User: How does this starting nanobody sit on its target, a MarR family transcriptional regulator from Nocardia?

Target: MAFTESEAKVLGALSNLDPTEALAVRQLCRATRLPETSIHRALLRLSRTGLAMGTLQGPARWRCTNRGRLAITRPVYREYAGTRP

Starting nanobody: QVQLVESGGGLVQVGGSLRLSCVVSGSDIDYGILGWYRQAPGKRREMVADIIRGLPPEYAGSVKGRFTISRDNAKKTSYLQMNNVKPEDTGVYYCRLLLYRAYWGQGTQVTVSS

Modelled complex:
């Protein structure tokens, strides 16, 4: 499967979070330099394919699923992998 | 090449104060999420604080009221002011910039002694 640039940026940001972290849409805008409409569109597609999920409480916050972490590790997406301590 | 360099770690007595700095090079920090994380020996790395330009900072419950995160965009620097430190604050403190992906510093050791 191939991600759009927006999907790769969003999934990349989410995949780099610690396990207990989740981001609101406006945080994702800042972490990706994407407009809110692009974030919503990407999250919808990532959610439908099981690569990201939203929280059930309060304003929606988003996290990467295990499938999403695996999907972003493919070599073609190397630029979205962060350095890790 | 984006690099983050932490400084300011060291030995501090219980109840004391310490300020950590993280200088970012190779990127502006107008966008992104700047954060501080810590890891004690044998423990999982945990979030301490993060800050986004123009929004209130967020803190882990264990440090709220004692630690303050701030940023200086002109110096491309994030600060963590640690007040009233406790033994459980001992660990390696890492700076993170989340912008498209995560960039991490090398870490700076903070040791709280009684």
């Amino acid at each position: 499967m191939a991600f759009t640039e927006s999907e790769a940026k969003v999934l990349g940001a989410l995949s780099n979070l610690d396990p207990t972290e989740a981001l609101a849409v406006r945080q994702l805008c800042r972490a990706t330099r994407l407009p809110e409409t692009s974030i919503h569109r990407a999250l919808l597609r990532l959610s439908r394919t099981g690569l990201a999920m939203g929280t059930l409480q309060g304003p929606a916050r988003w996290r990467c699923t295990n499938r999403g972490r695996l999907a972003i590790t493919r070599p073609v997406y190397r630029e979205y992998a962060g350095t890790r301590p | 090449q984006v690099q983050l360099v932490e400084s300011g770690g060291g030995l501090v007595q219980v109840g004391g104060s310490l300020r950590l700095s993280c200088v970012v090079s190779g990127s502006d920090i107008d966008y992104g999420i700047l954060g501080w994380y810590r890891q004690a020996p044998g423990k999982r790395r945990e979030m301490v604080a993060d800050i986004i330009r123009g929004l209130p900072p967020e803190y882990a419950g264990s440090v709220k009221g004692r630690f303050t995160i701030s940023r200086d965009n002109a110096k491309k620097t994030s600060y963590l002011q640690m007040n009233n430190v406790k033994p459980e604050d001992t660990g390696v403190y890492y700076c993170r910039l989340l912008l498209y992906r995560a960039y991490w510093g090398q870490g700076t050791q903070v040791t709280v002694s009684s």

Reply: All structures and effects here come from computation, not from experiment. Numbering runs sequentially along each chain, without an antibody scheme.

The nanobody's CDR1 and CDR2 meet the target's helix around Gln27 and Arg30. CDR3 stretches from the target's Ala31 and Arg33 past Asn16 to the C-terminal segment, Glu79 to Thr83. Salt bridges join the binder's Asp28, Arg45, Glu58 and Arg96 to the target's Arg33, Asp18, Arg61 and Glu21, respectively.

User: In CDR3, Arg101 lies along the target's Tyr80, Ala81 and Gly82 and hydrogen-bonds to the backbone of Glu79 and Ala81. What does p.Arg101Phe do?

Reply: It is predicted to destabilize the complex severely. The mutant cannot be placed reliably, so its contacts are unknown. A phenyl ring cannot donate hydrogen bonds to backbone carbonyls as arginine does, which may explain the loss.

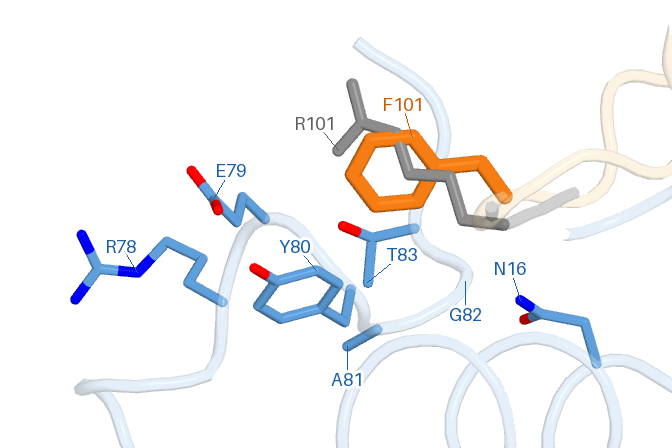
Close-up of p.Arg101Phe near the target's Glu79 to Gly82, with the old side chain gray, the new one orange and target residues blue. Each close-up shows one of several predicted models, with close polar atoms joined by dashes; a bond that most other predictions lack is treated as absent in the text.

User: Tyr31 in CDR1 rests against the target's Arg30 and Arg33. What about p.Tyr31Leu?

Reply: This mutant is predicted to bind better and becomes the parent. Leucine only grazes Arg33, and the salt bridges from the binder's Asp28 and Glu58 disappear. The contacts therefore don't explain the gain, though they suggest the ring is dispensable.

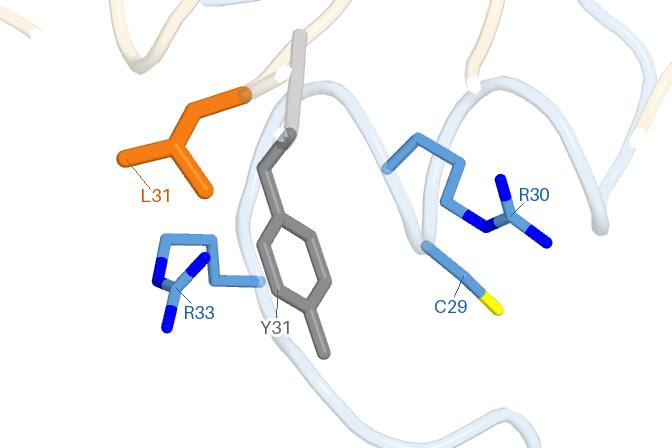
The p.Tyr31Leu substitution beside the target's Arg30 and Arg33.

User: Leu98 in CDR3 touches the target's Ala31. How does p.Leu98Thr fare?

Reply: Predicted binding is sharply diminished, and no trustworthy arrangement of the complex emerges. Threonine is shorter and more polar, so it probably cannot supply leucine's hydrophobic contact.

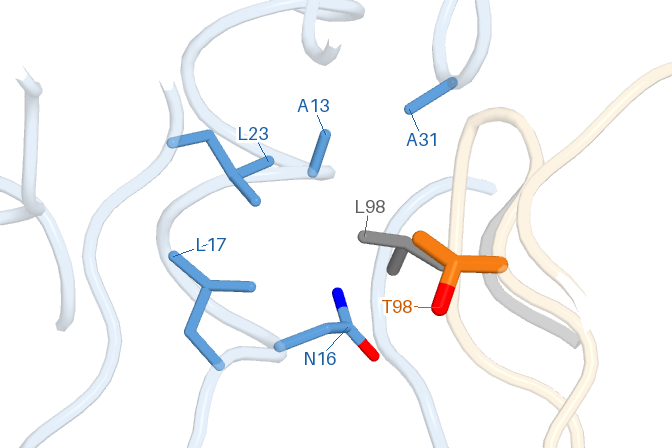
The p.Leu98Thr mutant overlaid on the parent's pose, near the target's Ala13, Leu17, Leu23 and Ala31.

User: Ile52 in CDR2 leans on the target's Gln27 and Arg30. What happens with p.Ile52Thr?

Reply: The substitution is predicted to strengthen binding greatly, so the parent now carries it along with p.Tyr31Leu. Thr52 keeps the Arg30 contact, the binder's Leu55 settles against Arg26 and Gln27, and Glu58 regains its salt bridge to Arg61. A smaller, more polar side chain may let the loop seat better on this polar helix face.

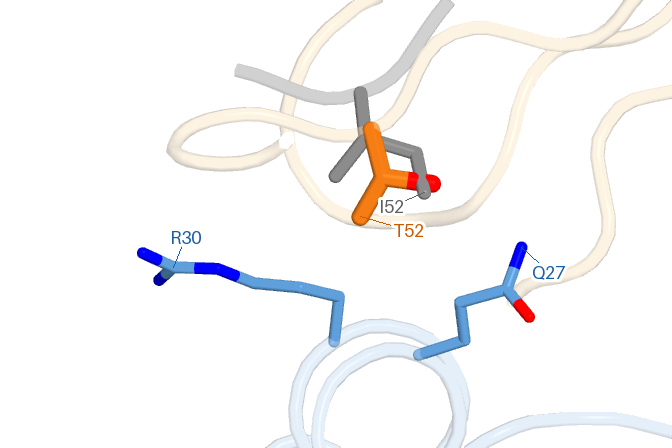
The p.Ile52Thr substitution with the target's Gln27 and Arg30.

User: In this parent, Leu31 just brushes the target's Arg30 and Arg33. And p.Leu31Asp?

Reply: Predicted binding is essentially unchanged, and leucine stays. Asp31 forms salt bridges with both arginines, the binder's Asp28 pairs with Arg33 again, and Thr52 hydrogen-bonds to Gln27, while Trp104 loses its bond to the Thr83 backbone. The cost of stripping water from the charges may cancel what the new pairs offer.

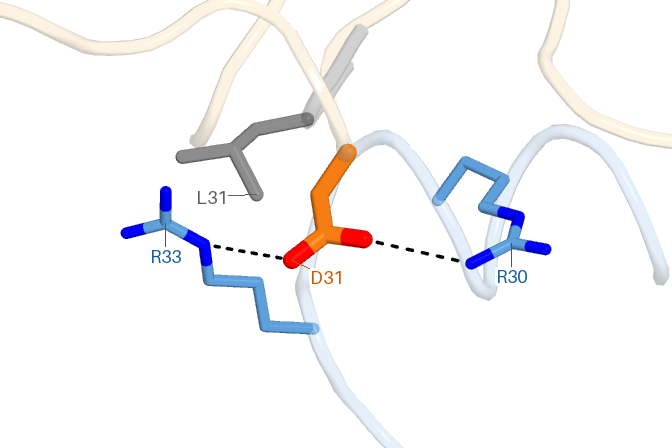
The p.Leu31Asp substitution next to the target's Arg30 and Arg33.

User: Leu98 still contacts the target's Ala31. What does p.Leu98Thr do with Thr52 present?

Reply: Again it is predicted to weaken binding drastically, with no dependable placement on the target. The need for leucine seems to hold with either residue at 52.

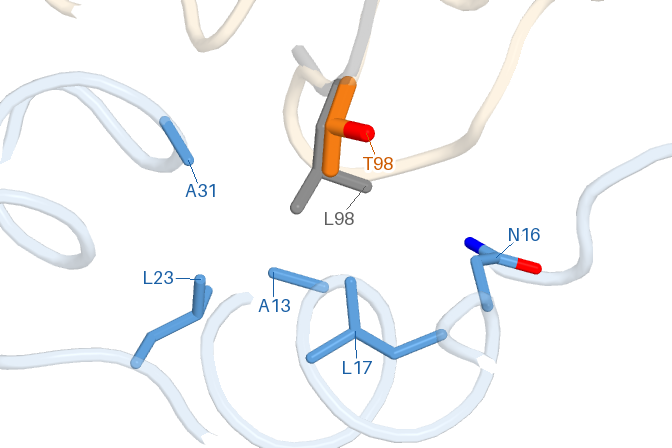
Close-up of p.Leu98Thr among the target's Ala13, Asn16, Leu17, Leu23 and Ala31.

User: Thr52 sits against the target's Arg30. What about p.Thr52Arg?

Reply: The mutant is predicted to bind worse. The nanobody adopts a different pose, with Arg52 touching the target's Pro19 instead. A long, positive side chain probably fits poorly beside Arg30, consistent with small threonine outdoing isoleucine.

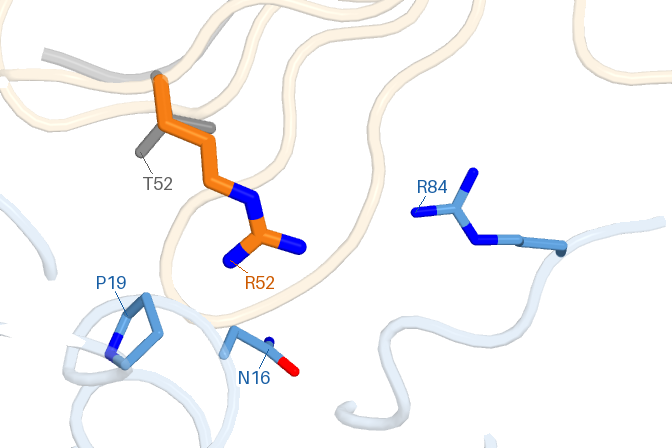
The p.Thr52Arg substitution near the target's Asn16, Pro19 and Arg84, with the parent overlaid on the mutant's pose.

User: Leu55 in CDR2 lies against the target's Arg26 and Gln27. What is the effect of p.Leu55Tyr?

Reply: It is predicted to diminish binding. Tyrosine reaches Arg26 but gives up Gln27, perhaps because a flat, rigid ring follows this surface less well than leucine.

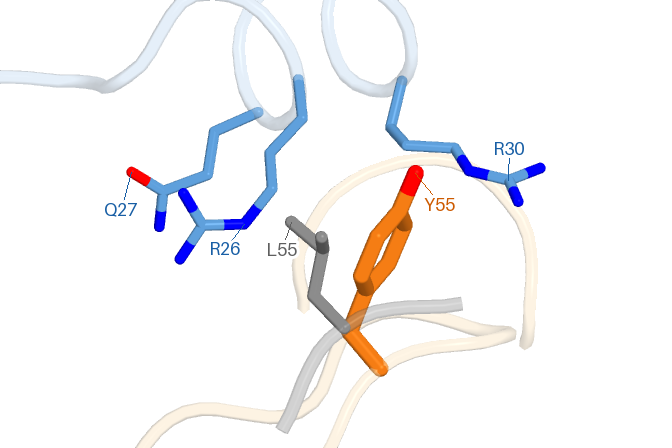
The p.Leu55Tyr substitution by the target's Arg26, Gln27 and Arg30.

User: And p.Leu55Phe, at that same contact with Arg26 and Gln27?

Reply: This too is predicted to destabilize the complex. Phenylalanine keeps both partners, and the binder's Tyr37, Thr52 and Leu98 gain contacts with Asp18, Gln27 and Ala13, respectively. Those changes don't account for the decline, but the two rings together suggest a preference for an aliphatic shape.

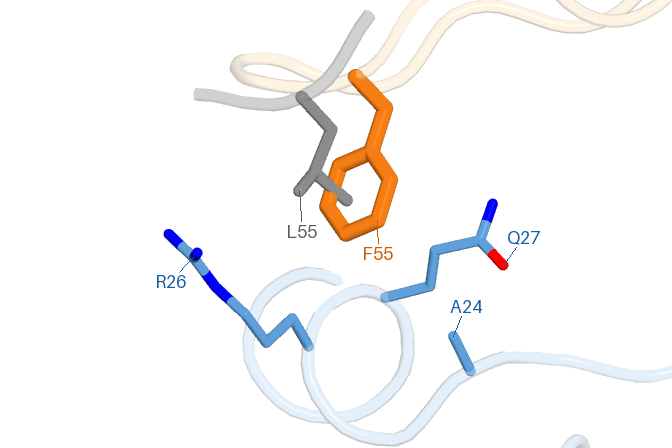
The p.Leu55Phe substitution by the target's Ala24, Arg26 and Gln27.

User: Leu99 in CDR3 touches the target's Arg33. How does p.Leu99Val compare?

Reply: Binding is predicted to weaken. Valine still meets Arg33, and the binder's Leu31 moves closer to that arginine. Neighboring Tyr100 loses Arg33, however, while gaining a backbone hydrogen bond with Ala13. Valine's branching near the backbone may nudge the loop out of position.

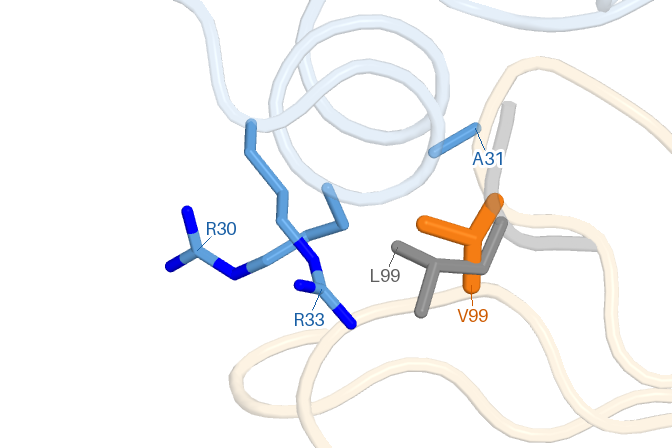
The p.Leu99Val substitution with the target's Arg30, Ala31 and Arg33.

User: Arg53 in CDR2 lies against the target's Arg30, making a backbone hydrogen bond and bringing like charges close. What does p.Arg53Glu do?

Reply: It leaves predicted binding about where it was, and the parent keeps arginine. Glu53 still touches Arg30 and removes the like-charge pairing, but it loses the hydrogen bond and forms no salt bridge. These effects may offset each other, or charge may matter little here.

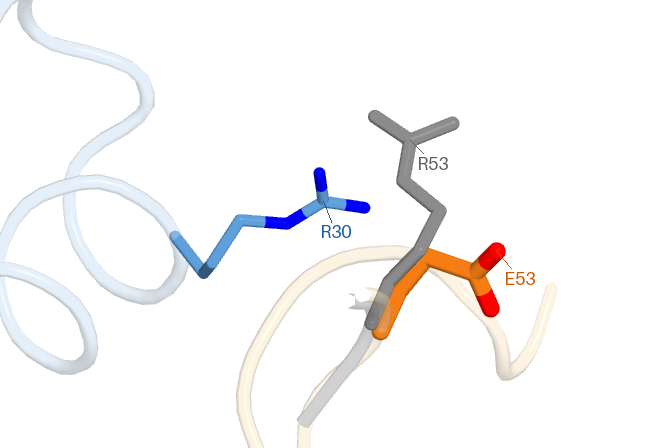
The p.Arg53Glu substitution beside the target's Arg30.

User: Ala102 in CDR3 nestles against the target's Asn16, and its backbone hydrogen-bonds to Asn16 and Thr83. What about p.Ala102His?

Reply: A large drop in binding is predicted. Histidine still touches Asn16, but those hydrogen bonds vanish. The binder's Arg101 also lets go of Ala81, and Trp104 loses its backbone bond to Thr83. The ring probably holds the loop too far from the target for the backbones to pair.

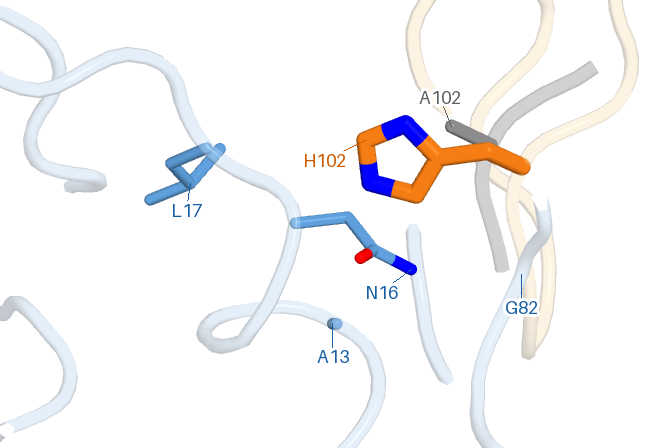
The p.Ala102His substitution among the target's Ala13, Asn16, Leu17 and Gly82.

User: Tyr100 in CDR3 contacts the target's Lys9, Thr32, Arg33 and Tyr80, and shares a backbone hydrogen bond with Ala31. How does p.Tyr100Asp fare?

Reply: The mutant is predicted to bind far worse, and its position on the target is uncertain. Despite the positive charges nearby, a short acid probably cannot replace the broad surface of the ring.

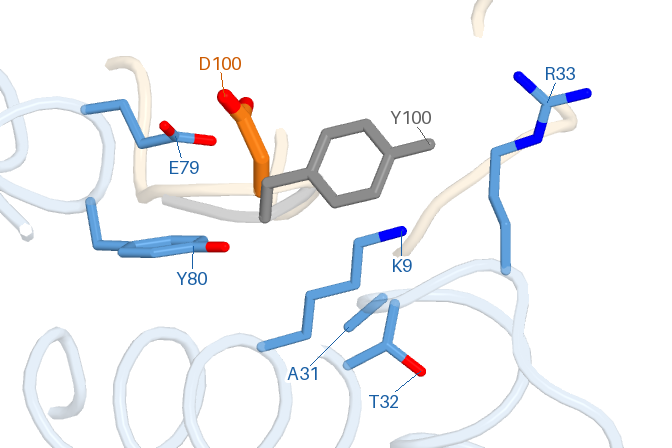
The p.Tyr100Asp mutant overlaid on the parent's pose, near the target's Lys9, Thr32, Arg33 and Tyr80.

User: Arg101 still runs along the target's Tyr80 to Gly82, bonding to the Ala81 backbone. What happens with p.Arg101Pro?

Reply: It is predicted to destabilize the complex substantially. Proline touches only Gly82, the binder's Tyr100 loses Thr32 and Arg33, and Ala102 loses its bond to Asn16. Like phenylalanine, proline cannot donate a hydrogen bond, and its rigidity may also distort the loop.

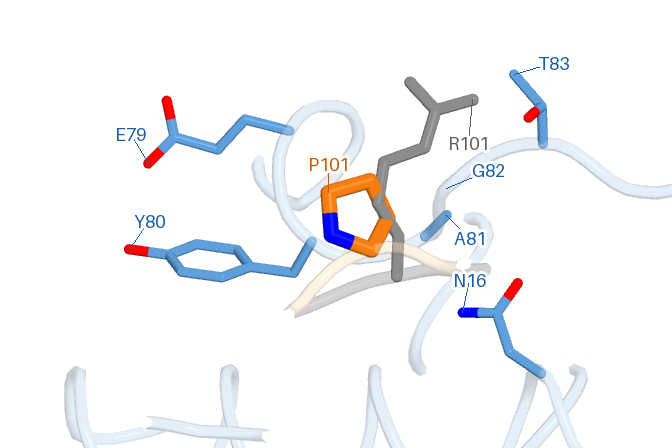
The p.Arg101Pro substitution with the target's Asn16 and Glu79 to Thr83.

User: What does p.Leu98His do to the contact with the target's Ala31?

Reply: Binding is predicted to weaken greatly. Histidine keeps Ala31, touches Ala13 and hydrogen-bonds to its backbone. Elsewhere, the binder's Leu55 loses Gln27, Tyr100 loses Lys9 and Arg101 loses Tyr80. Taken with threonine, this suggests that a polar side chain suits this largely hydrophobic spot poorly, even when it finds a hydrogen bond.

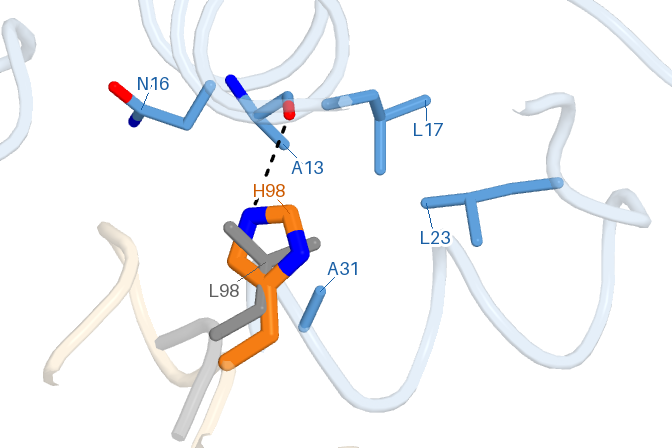
The p.Leu98His substitution among the target's Ala13, Leu17, Leu23 and Ala31.

User: Tyr103 in CDR3 makes only glancing contact with the target's Thr83. What about p.Tyr103Gln?

Reply: The substitution is predicted to boost binding and is carried forward. Glutamine's contact with Thr83 is just as faint, so the contacts offer no explanation.

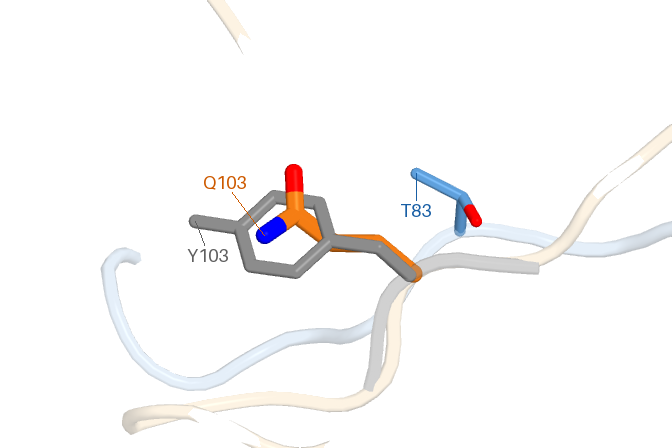
The p.Tyr103Gln substitution near the target's Thr83.

User: Which design comes out best overall?

Reply: The one combining p.Tyr31Leu, p.Ile52Thr and p.Tyr103Gln. It is predicted to bind far better than the starting nanobody, and its interface is modelled with confidence.

Final nanobody: QVQLVESGGGLVQVGGSLRLSCVVSGSDIDLGILGWYRQAPGKRREMVADITRGLPPEYAGSVKGRFTISRDNAKKTSYLQMNNVKPEDTGVYYCRLLLYRAQWGQGTQVTVSS

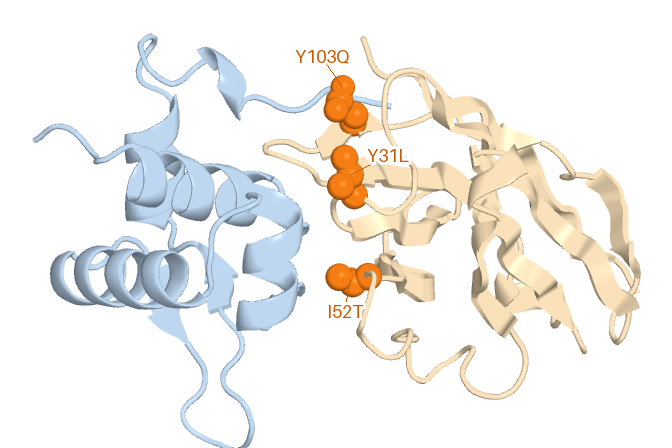
The whole final complex, with the target pale blue, the binder pale orange and side chains that differ from the start as orange spheres.

User: What does this target want from a binder?

Reply: The predictions favor an intact CDR3 core. That means hydrophobic leucine at 98 against the target's Ala31, leucine at 99 beside Arg33, and tyrosine at 100 spanning Lys9, Thr32 and Arg33. Arginine at 101 reaches the Ala81 backbone, and small alanine at 102 leaves room for backbone bonds to Asn16 and Thr83.

In CDR2, they favor compact threonine at 52 and aliphatic leucine at 55, facing the target's Arg26, Gln27 and Arg30. At the lightly engaged binder positions 31 and 103, leucine and glutamine are preferred to tyrosine. The salt bridges from the binder's Arg45, Glu58 and Arg96 are present in the final design, but no substitution tests them directly.

The predictions argue against polar residues at 98, valine at 99, an acid at 100, replacing Arg101, bulk at 102, arginine at 52 and aromatic rings at 55. Although the target's helix is rich in arginine, acids facing it at 31 or 53 bring no predicted gain.